Client: A tyrosine on one of the target's helices lies against several binder side chains at once. What protein does it belong to?

Consultant: A PadR-type transcription regulator from Acidobacteriota, possibly just one domain of it. Every structure and outcome we discuss is computed, and none is measured.

Client: The target sequence is: MLGEFEYVLMTVAAGLGESAYGAAIREEIEKVAGRSCSIGALYTTIERLEKKGLLKTWMGEATAQRGGRAKRMVRMTPKGMRAAKEFYEAMMRVSRNASWATGKPERAS

The starting design, a 70-residue minibinder, is: ESRLKRLGKIPLKIFERWLKRNGKSDILEELEKSGRKLTAEEFEKFAKKFDDPAVFEFFLSAYLLVYLSE

Modelled complex:
Amino acid sequence: MLGEFEYVLMTVAAGLGESAYGAAIREEIEKVAGRSCSIGALYTTIERLEKKGLLKTWMGEATAQRGGRAKRMVRMTPKGMRAAKEFYEAMMRVSRNASWATGKPERAS
Amino acid sequence: ESRLKRLGKIPLKIFERWLKRNGKSDILEELEKSGRKLTAEEFEKFAKKFDDPAVFEFFLSAYLLVYLSE
């Protein structure tokens, strides 16, 4: 099962699409989660997720607009998408009294 | 509790930002007006507008789960 930070990172990376590289992911995490994210913790987490087969990384093309340095791009794999979806669905089951999750969390009799 | 509520809202914030970056804020508005039900035909129509239909399906699923819980 994913941890909270792993889930946020993977979800953010998916949302950034072709723009999903380390600095962009870090900035987006800070915007949507409302707290700082160290670059070291980010890359350690990315490496761990890639070893589990949940993310894939590769070196993207350098552009002059971004200082000319190649960026380490990140993409969620199909296995990673399933893991993130399972985390979200499990979170919904635990938060039964929170109506923000589903329309009928407590109607099953 | 409040942590779980924040986590549930994170995919919605990311989906909204993603739609805006792709110039598709109109899709979000249509989903809210339609009662947040999407037929298979509508899903395929929207998915064709994105480079990665699996990403669209992932975010749409999270979005619908939140709104269907209302």

How do they meet?

Consultant: Through the binder's first and fourth helices. That tyrosine is the target's Tyr88, met by binder Pro11, Ala62, Leu65 and Val66. Each step changes the binder and is compared with the baseline, the best design so far.

Client: What does F59Y do?

Consultant: The modelled interface deteriorates sharply. Binder Phe59, in the fourth helix, rests against target Thr11, Ala14 and Gly15, and the variant has no reliable placement. That small-residue surface probably leaves little room, or no partner, for an added hydroxyl. The starting design remains the baseline.

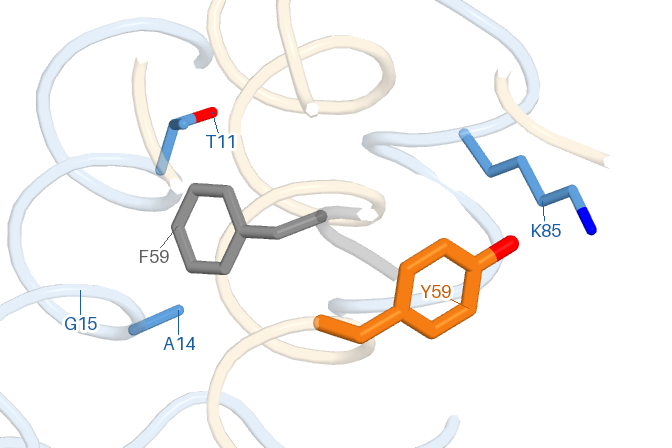
F59Y laid onto the earlier pose near target Thr11, Ala14 and Gly15, with the old side chain gray, the new one orange and target residues blue. Here and below, any dashes link polar atoms that lie close in one sampled model; some don't hold up in repeat predictions, and the text doesn't count them.

Client: And L4P, in the first helix?

Consultant: It is expected to hurt badly, and is dropped. Binder Leu4 lies against target Met91 and Val94, whereas the proline version cannot be positioned with confidence. Proline lacks a backbone NH and may distort the start of this helix.

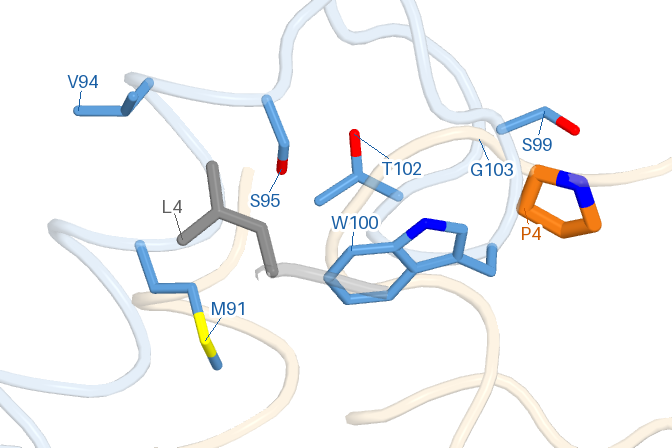
L4P laid onto the earlier pose near target Met91, Val94 and Ser95.

Client: How does F58K fare?

Consultant: It is expected to be a far weaker binder, so the baseline stands. In the fourth helix, binder Phe58 nestles among target Thr11, Ala84 and Lys85. No dependable pose emerges with lysine, which plausibly loses the ring's broad nonpolar contact while bringing positive charge toward Lys85.

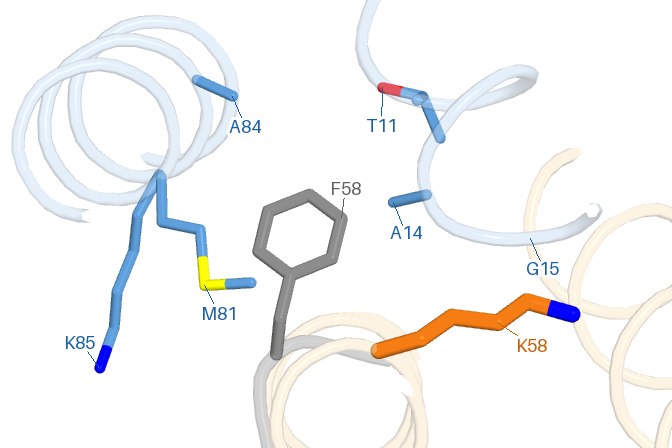
F58K laid onto the earlier pose near target Thr11, Ala84 and Lys85.

Client: What about L4F+K5F+A62W?

Consultant: That is predicted to be very harmful and is set aside. Binder Lys5 has no steady partner, but Leu4 meets target Met91 and Val94, and binder Ala62 sits against target Tyr88, hydrogen-bonding to it through the backbone. Tryptophan might crowd that close approach, though with no trustworthy pose the three changes cannot be separated.

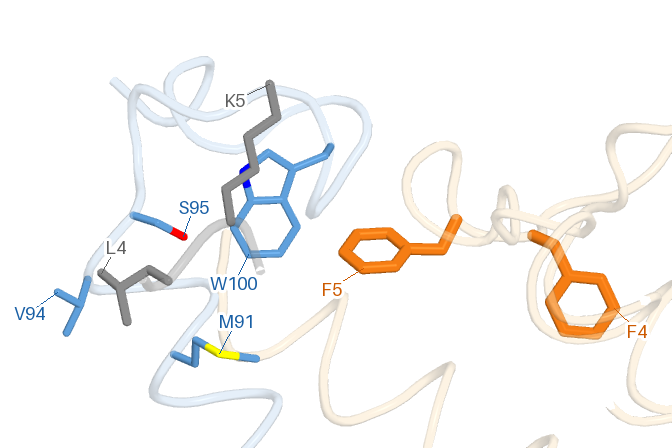
L4F and K5F laid onto the earlier pose near target Met91, Val94 and Trp100.

Client: Take I10L+I14H+S69M.

Consultant: The modelled interface deteriorates, and the baseline holds. Binder Ile14 fits against target Thr11, Val12 and Val32, binder Ile10 grazes target Val8, Val32 and Ala33, and binder Ser69 makes no consistent contact. The variant's position is uncertain. A polar histidine on that largely nonpolar patch is one suspect.

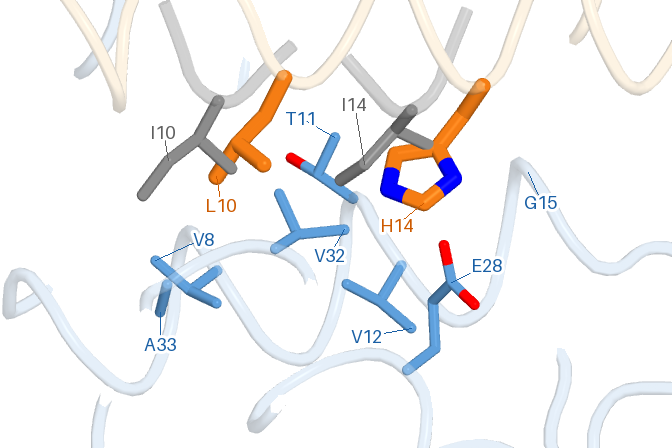
I14H and I10L near target Val8, Thr11, Val12 and Val32.

Client: And L4Y+I10V+I14V?

Consultant: Expect a much weaker binder, which is not kept. The valines shorten the binder side chains facing the target's Val32 patch, while tyrosine adds bulk near target Met91. Either could spoil the fit, but no convincing pose is available to tell us.

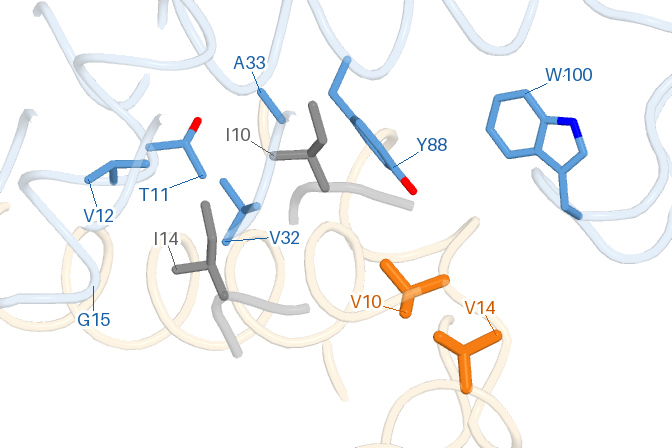
I14V and I10V laid onto the earlier pose near target Thr11, Val12, Val32 and Ala33.

Client: What comes of R6M+R21K+A62V?

Consultant: It is expected to hurt and is discarded. Binder Arg21, in the first helix, forms a salt bridge with target Glu28 and a hydrogen bond to the target's Gly15 backbone, while binder Arg6 only brushes target Glu4. The variant does not settle reliably. Lysine may be unable to serve both of Arg21's partners, or valine may crowd target Tyr88.

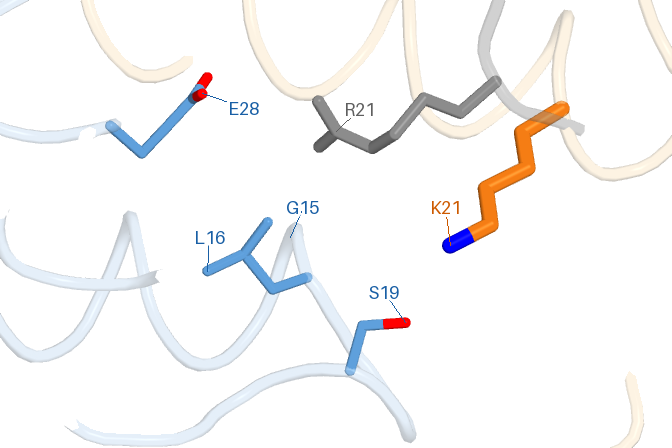
R21K near target Gly15, Leu16 and Glu28.

Client: How about L4A+L65F+E70D?

Consultant: It is predicted to be harmless but no real gain, so the baseline stays. Binder Ala4 only skims target Met91 and Ser95, Phe65 leaves target Tyr88 for Met92 and Arg96, and the terminal Asp70 lightly touches target Arg107. Binder Phe58 picks up Tyr88, but binder Pro11 loses target Tyr7, and binder Trp18 and Arg21 lose their hold on target Gly15. Gains and losses seem to cancel.

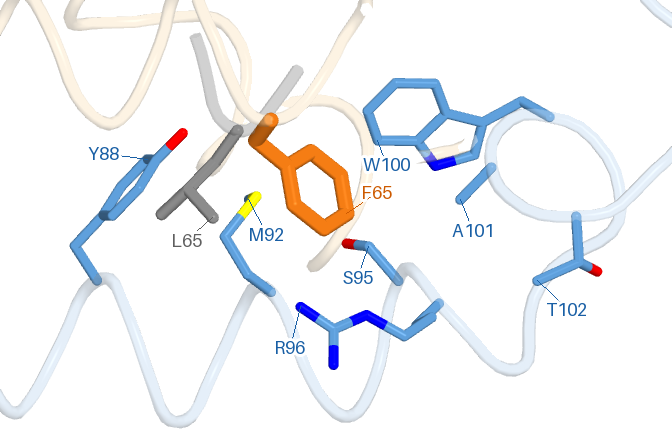
L65F near target Tyr88, Met92 and Arg96.

Client: What happens with L4Y+I10V+E70Q?

Consultant: The prediction is that it is harmful, and it is left behind. Binder Glu70 has no regular partner to lose, so suspicion falls on the changes facing target Met91 and Val32. Both losing variants with L4Y+I10V lack a credible pose, but neither isolates one change.

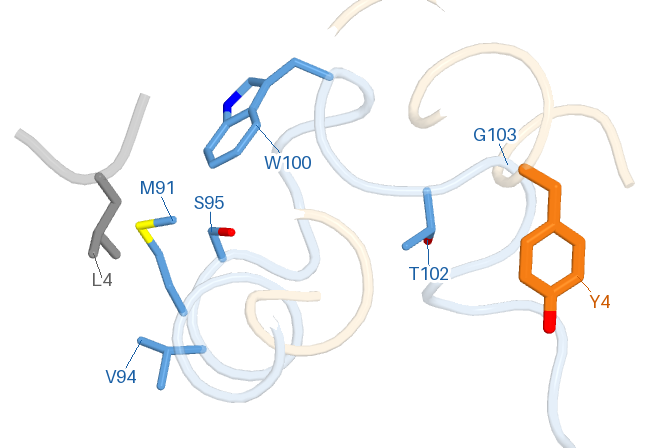
L4Y laid onto the earlier pose near target Met91, Val94 and Trp100.

Client: And K45E, in the third helix?

Consultant: The modelled interface improves, making this the new baseline. Neither lysine nor glutamate here has steady contact with the target. Elsewhere, binder Leu7 gains a backbone hydrogen bond with target Tyr7, and binder Phe58 trades target Ala84 for Tyr88, while binder Trp18 and Arg21 let go of target Gly15. The contacts do not clearly explain the gain; the charge reversal may act indirectly.

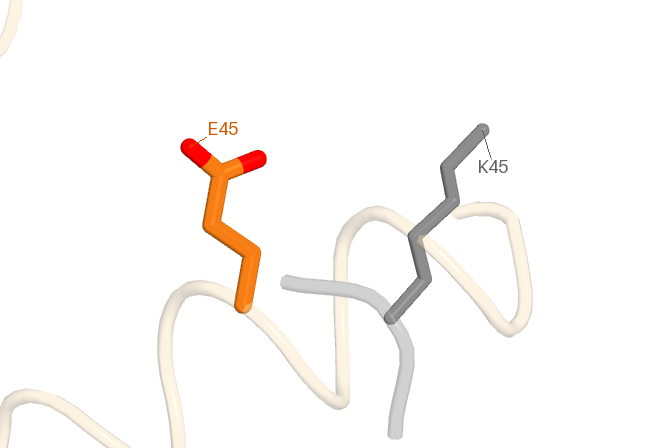
K45E with the old binder laid onto the new pose, and no target residue close enough to draw.

Client: What does L4K+L7I+G8L give?

Consultant: It is expected to hurt a great deal, so K45E alone carries forward. In the baseline, binder Leu4 meets target Met91, binder Leu7 meets target Glu4, Tyr7 and Met91, and binder Gly8 lies just within reach of target Tyr88, Met91 and Met92. The variant has no secure placement. A leucine in glycine's narrow space could push the helix away, though that is only an inference.

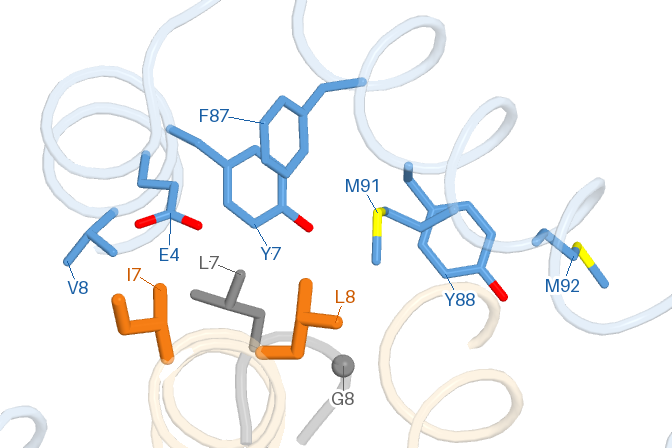
L7I and G8L near target Tyr7, Tyr88, Met91 and Met92.

Client: What about P11Q+D51K+F59L?

Consultant: This is expected to be a stronger binder and becomes the baseline. Binder Pro11 leaned on target Tyr88, whereas Gln11 hydrogen-bonds to target Tyr7. In a binder loop, Lys51 has no steady partner but removes Asp51's negative charge from beside target Glu18. Binder Leu59 only grazes target Thr11 and Gly15.

The pose shifts too: binder Leu4, Ile10 and Trp18 gain target Met92, Ala33 and Gly15 respectively, while binder Leu7 loses target Glu4 and its backbone bond to Tyr7. The new hydrogen bond and the relieved repulsion may both contribute.

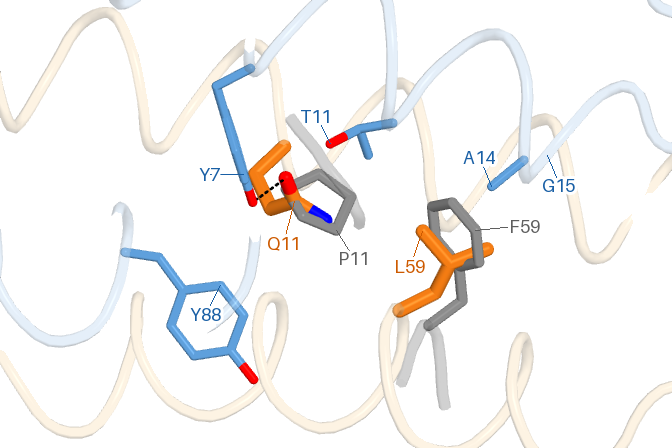
P11Q and F59L near target Tyr7, Thr11, Gly15 and Tyr88.

Client: Does W18T matter?

Consultant: It is predicted to be harmless, with no clear benefit, and is not adopted. Binder Thr18 touches target Gly15 just as tryptophan does, suggesting that a large ring is unnecessary there. Binder Lys51 gains a salt bridge with target Glu18, and binder Arg6 is no longer close to target Arg35, without any net advantage.

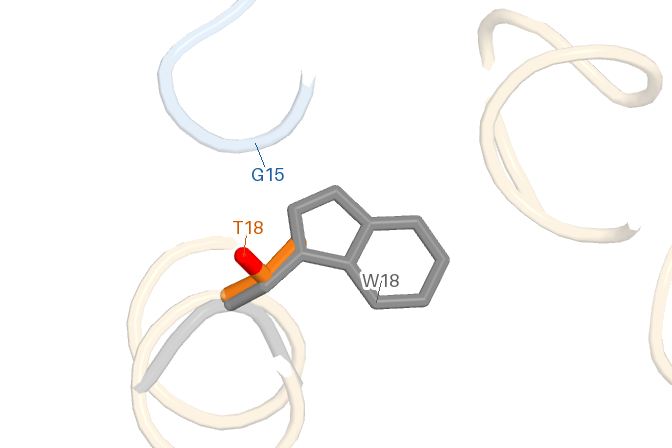
W18T beside target Gly15.

Client: And L4K by itself?

Consultant: It is expected to help, and joins the baseline. Binder Lys4 lies against target Met92, as leucine did, so the contacts do not explain the gain. Its carbon chain may preserve the contact while its charged tip reaches water. The earlier loss with L4K may therefore reflect its companion changes or the different baseline.

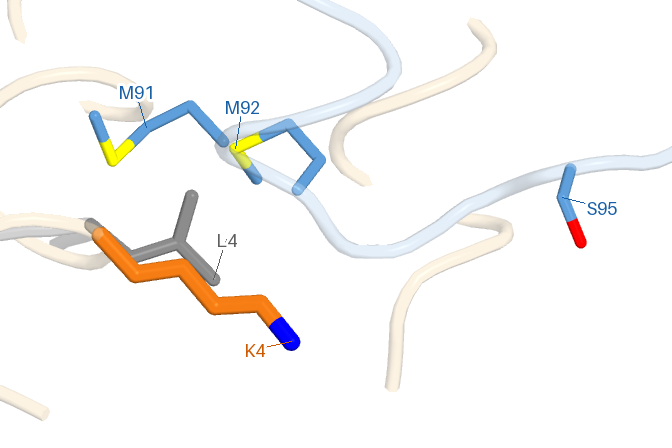
L4K near target Met91, Met92 and Ser95.

Client: How does L7I+W18Y+F43E turn out?

Consultant: The modelled interface improves, and all three changes are kept. Binder Leu7 touched target Tyr7, Phe87, Met91 and Met92; Ile7 keeps Met91 and takes up Glu4 and Tyr88. Binder Tyr18 stays against target Gly15 but lacks tryptophan's hydrogen bond to its backbone. Position 43, in the binder's third helix, has no steady target contact either way. No single change can take the credit, but L7I's presence makes G8L the likelier culprit in their earlier combination.

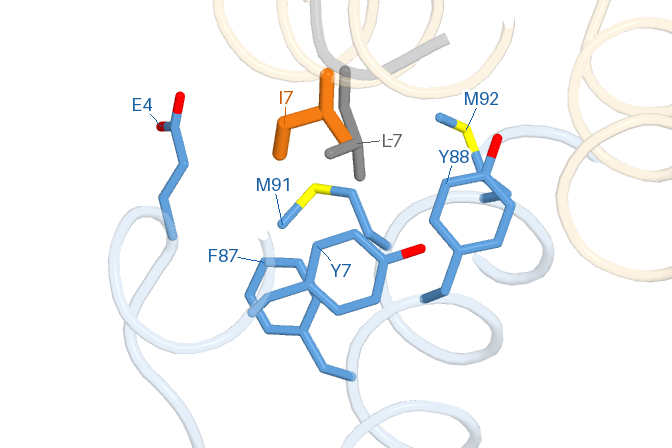
L7I near target Glu4, Tyr7, Tyr88 and Met91.

Client: And S61P?

Consultant: It is predicted to be harmful and is rejected. Binder Ser61 has no lasting contact, and Pro61 just reaches target Tyr88. Binder Ile7 and Gln11 both lose Tyr88, although binder Gln11, Phe58 and Leu65 gain contact with target Tyr7, Ala14 and Met92 respectively. Proline within the fourth helix probably distorts it and disturbs the fit around Tyr88.

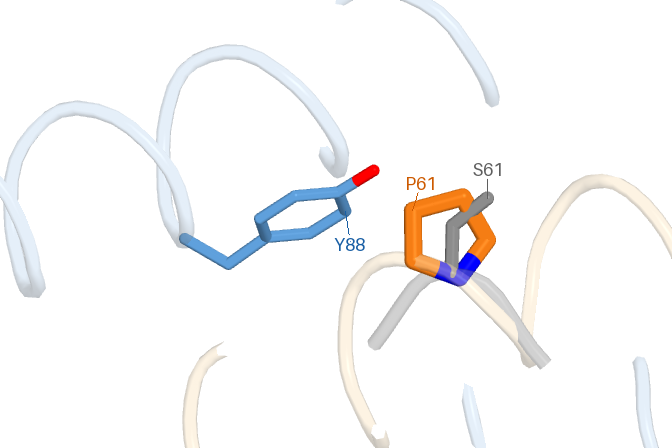
S61P beside target Tyr88.

Client: Which design is best overall?

Consultant: The one carrying L4K+L7I+P11Q+W18Y+F43E+K45E+D51K+F59L. It has a confidently modelled interface and is expected to be a far stronger binder than the start.

Its sequence is: ESRKKRIGKIQLKIFERYLKRNGKSDILEELEKSGRKLTAEEEEEFAKKFKDPAVFEFLLSAYLLVYLSE

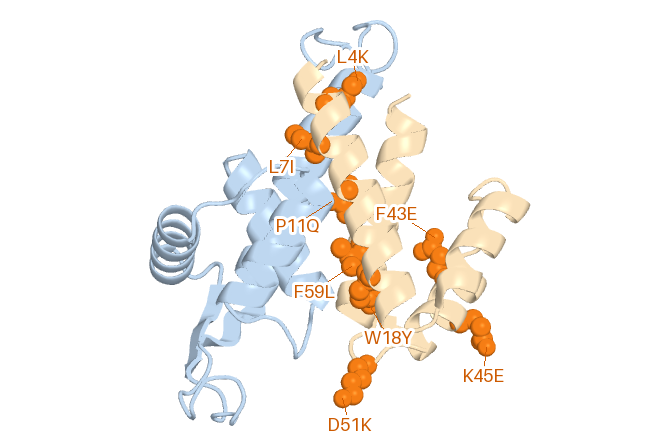
The final complex, with the target pale blue, the binder pale orange and the side chains that differ from the start as orange spheres.

Client: So what does this target want from a binder?

Consultant: The predictions favor surrounding target Tyr88 with binder Ile7, Gln11, Leu65 and a small Ala62, with Gln11 also hydrogen-bonding to target Tyr7. They favor an aromatic ring at binder position 58, against target Thr11, Met81, Ala84 and Lys85, and isoleucines at 10 and 14 on the target's Val32 patch.

Around the edge, the best design uses positive side chains: binder Arg3 and Arg6 pair with target Glu4, Arg17 and Arg21 with target Glu28, and Lys51 with target Glu18. Lysine suits binder position 4, position 18 tolerates varied sizes, and Glu45 is predicted to help from outside the interface.

The predictions disfavor proline at binder positions 4 and 61, lysine at 58 and tyrosine at 59. More tentatively, since these appear only in combinations, they argue against extra bulk at 8 and 62 and against smaller or polar side chains at 14.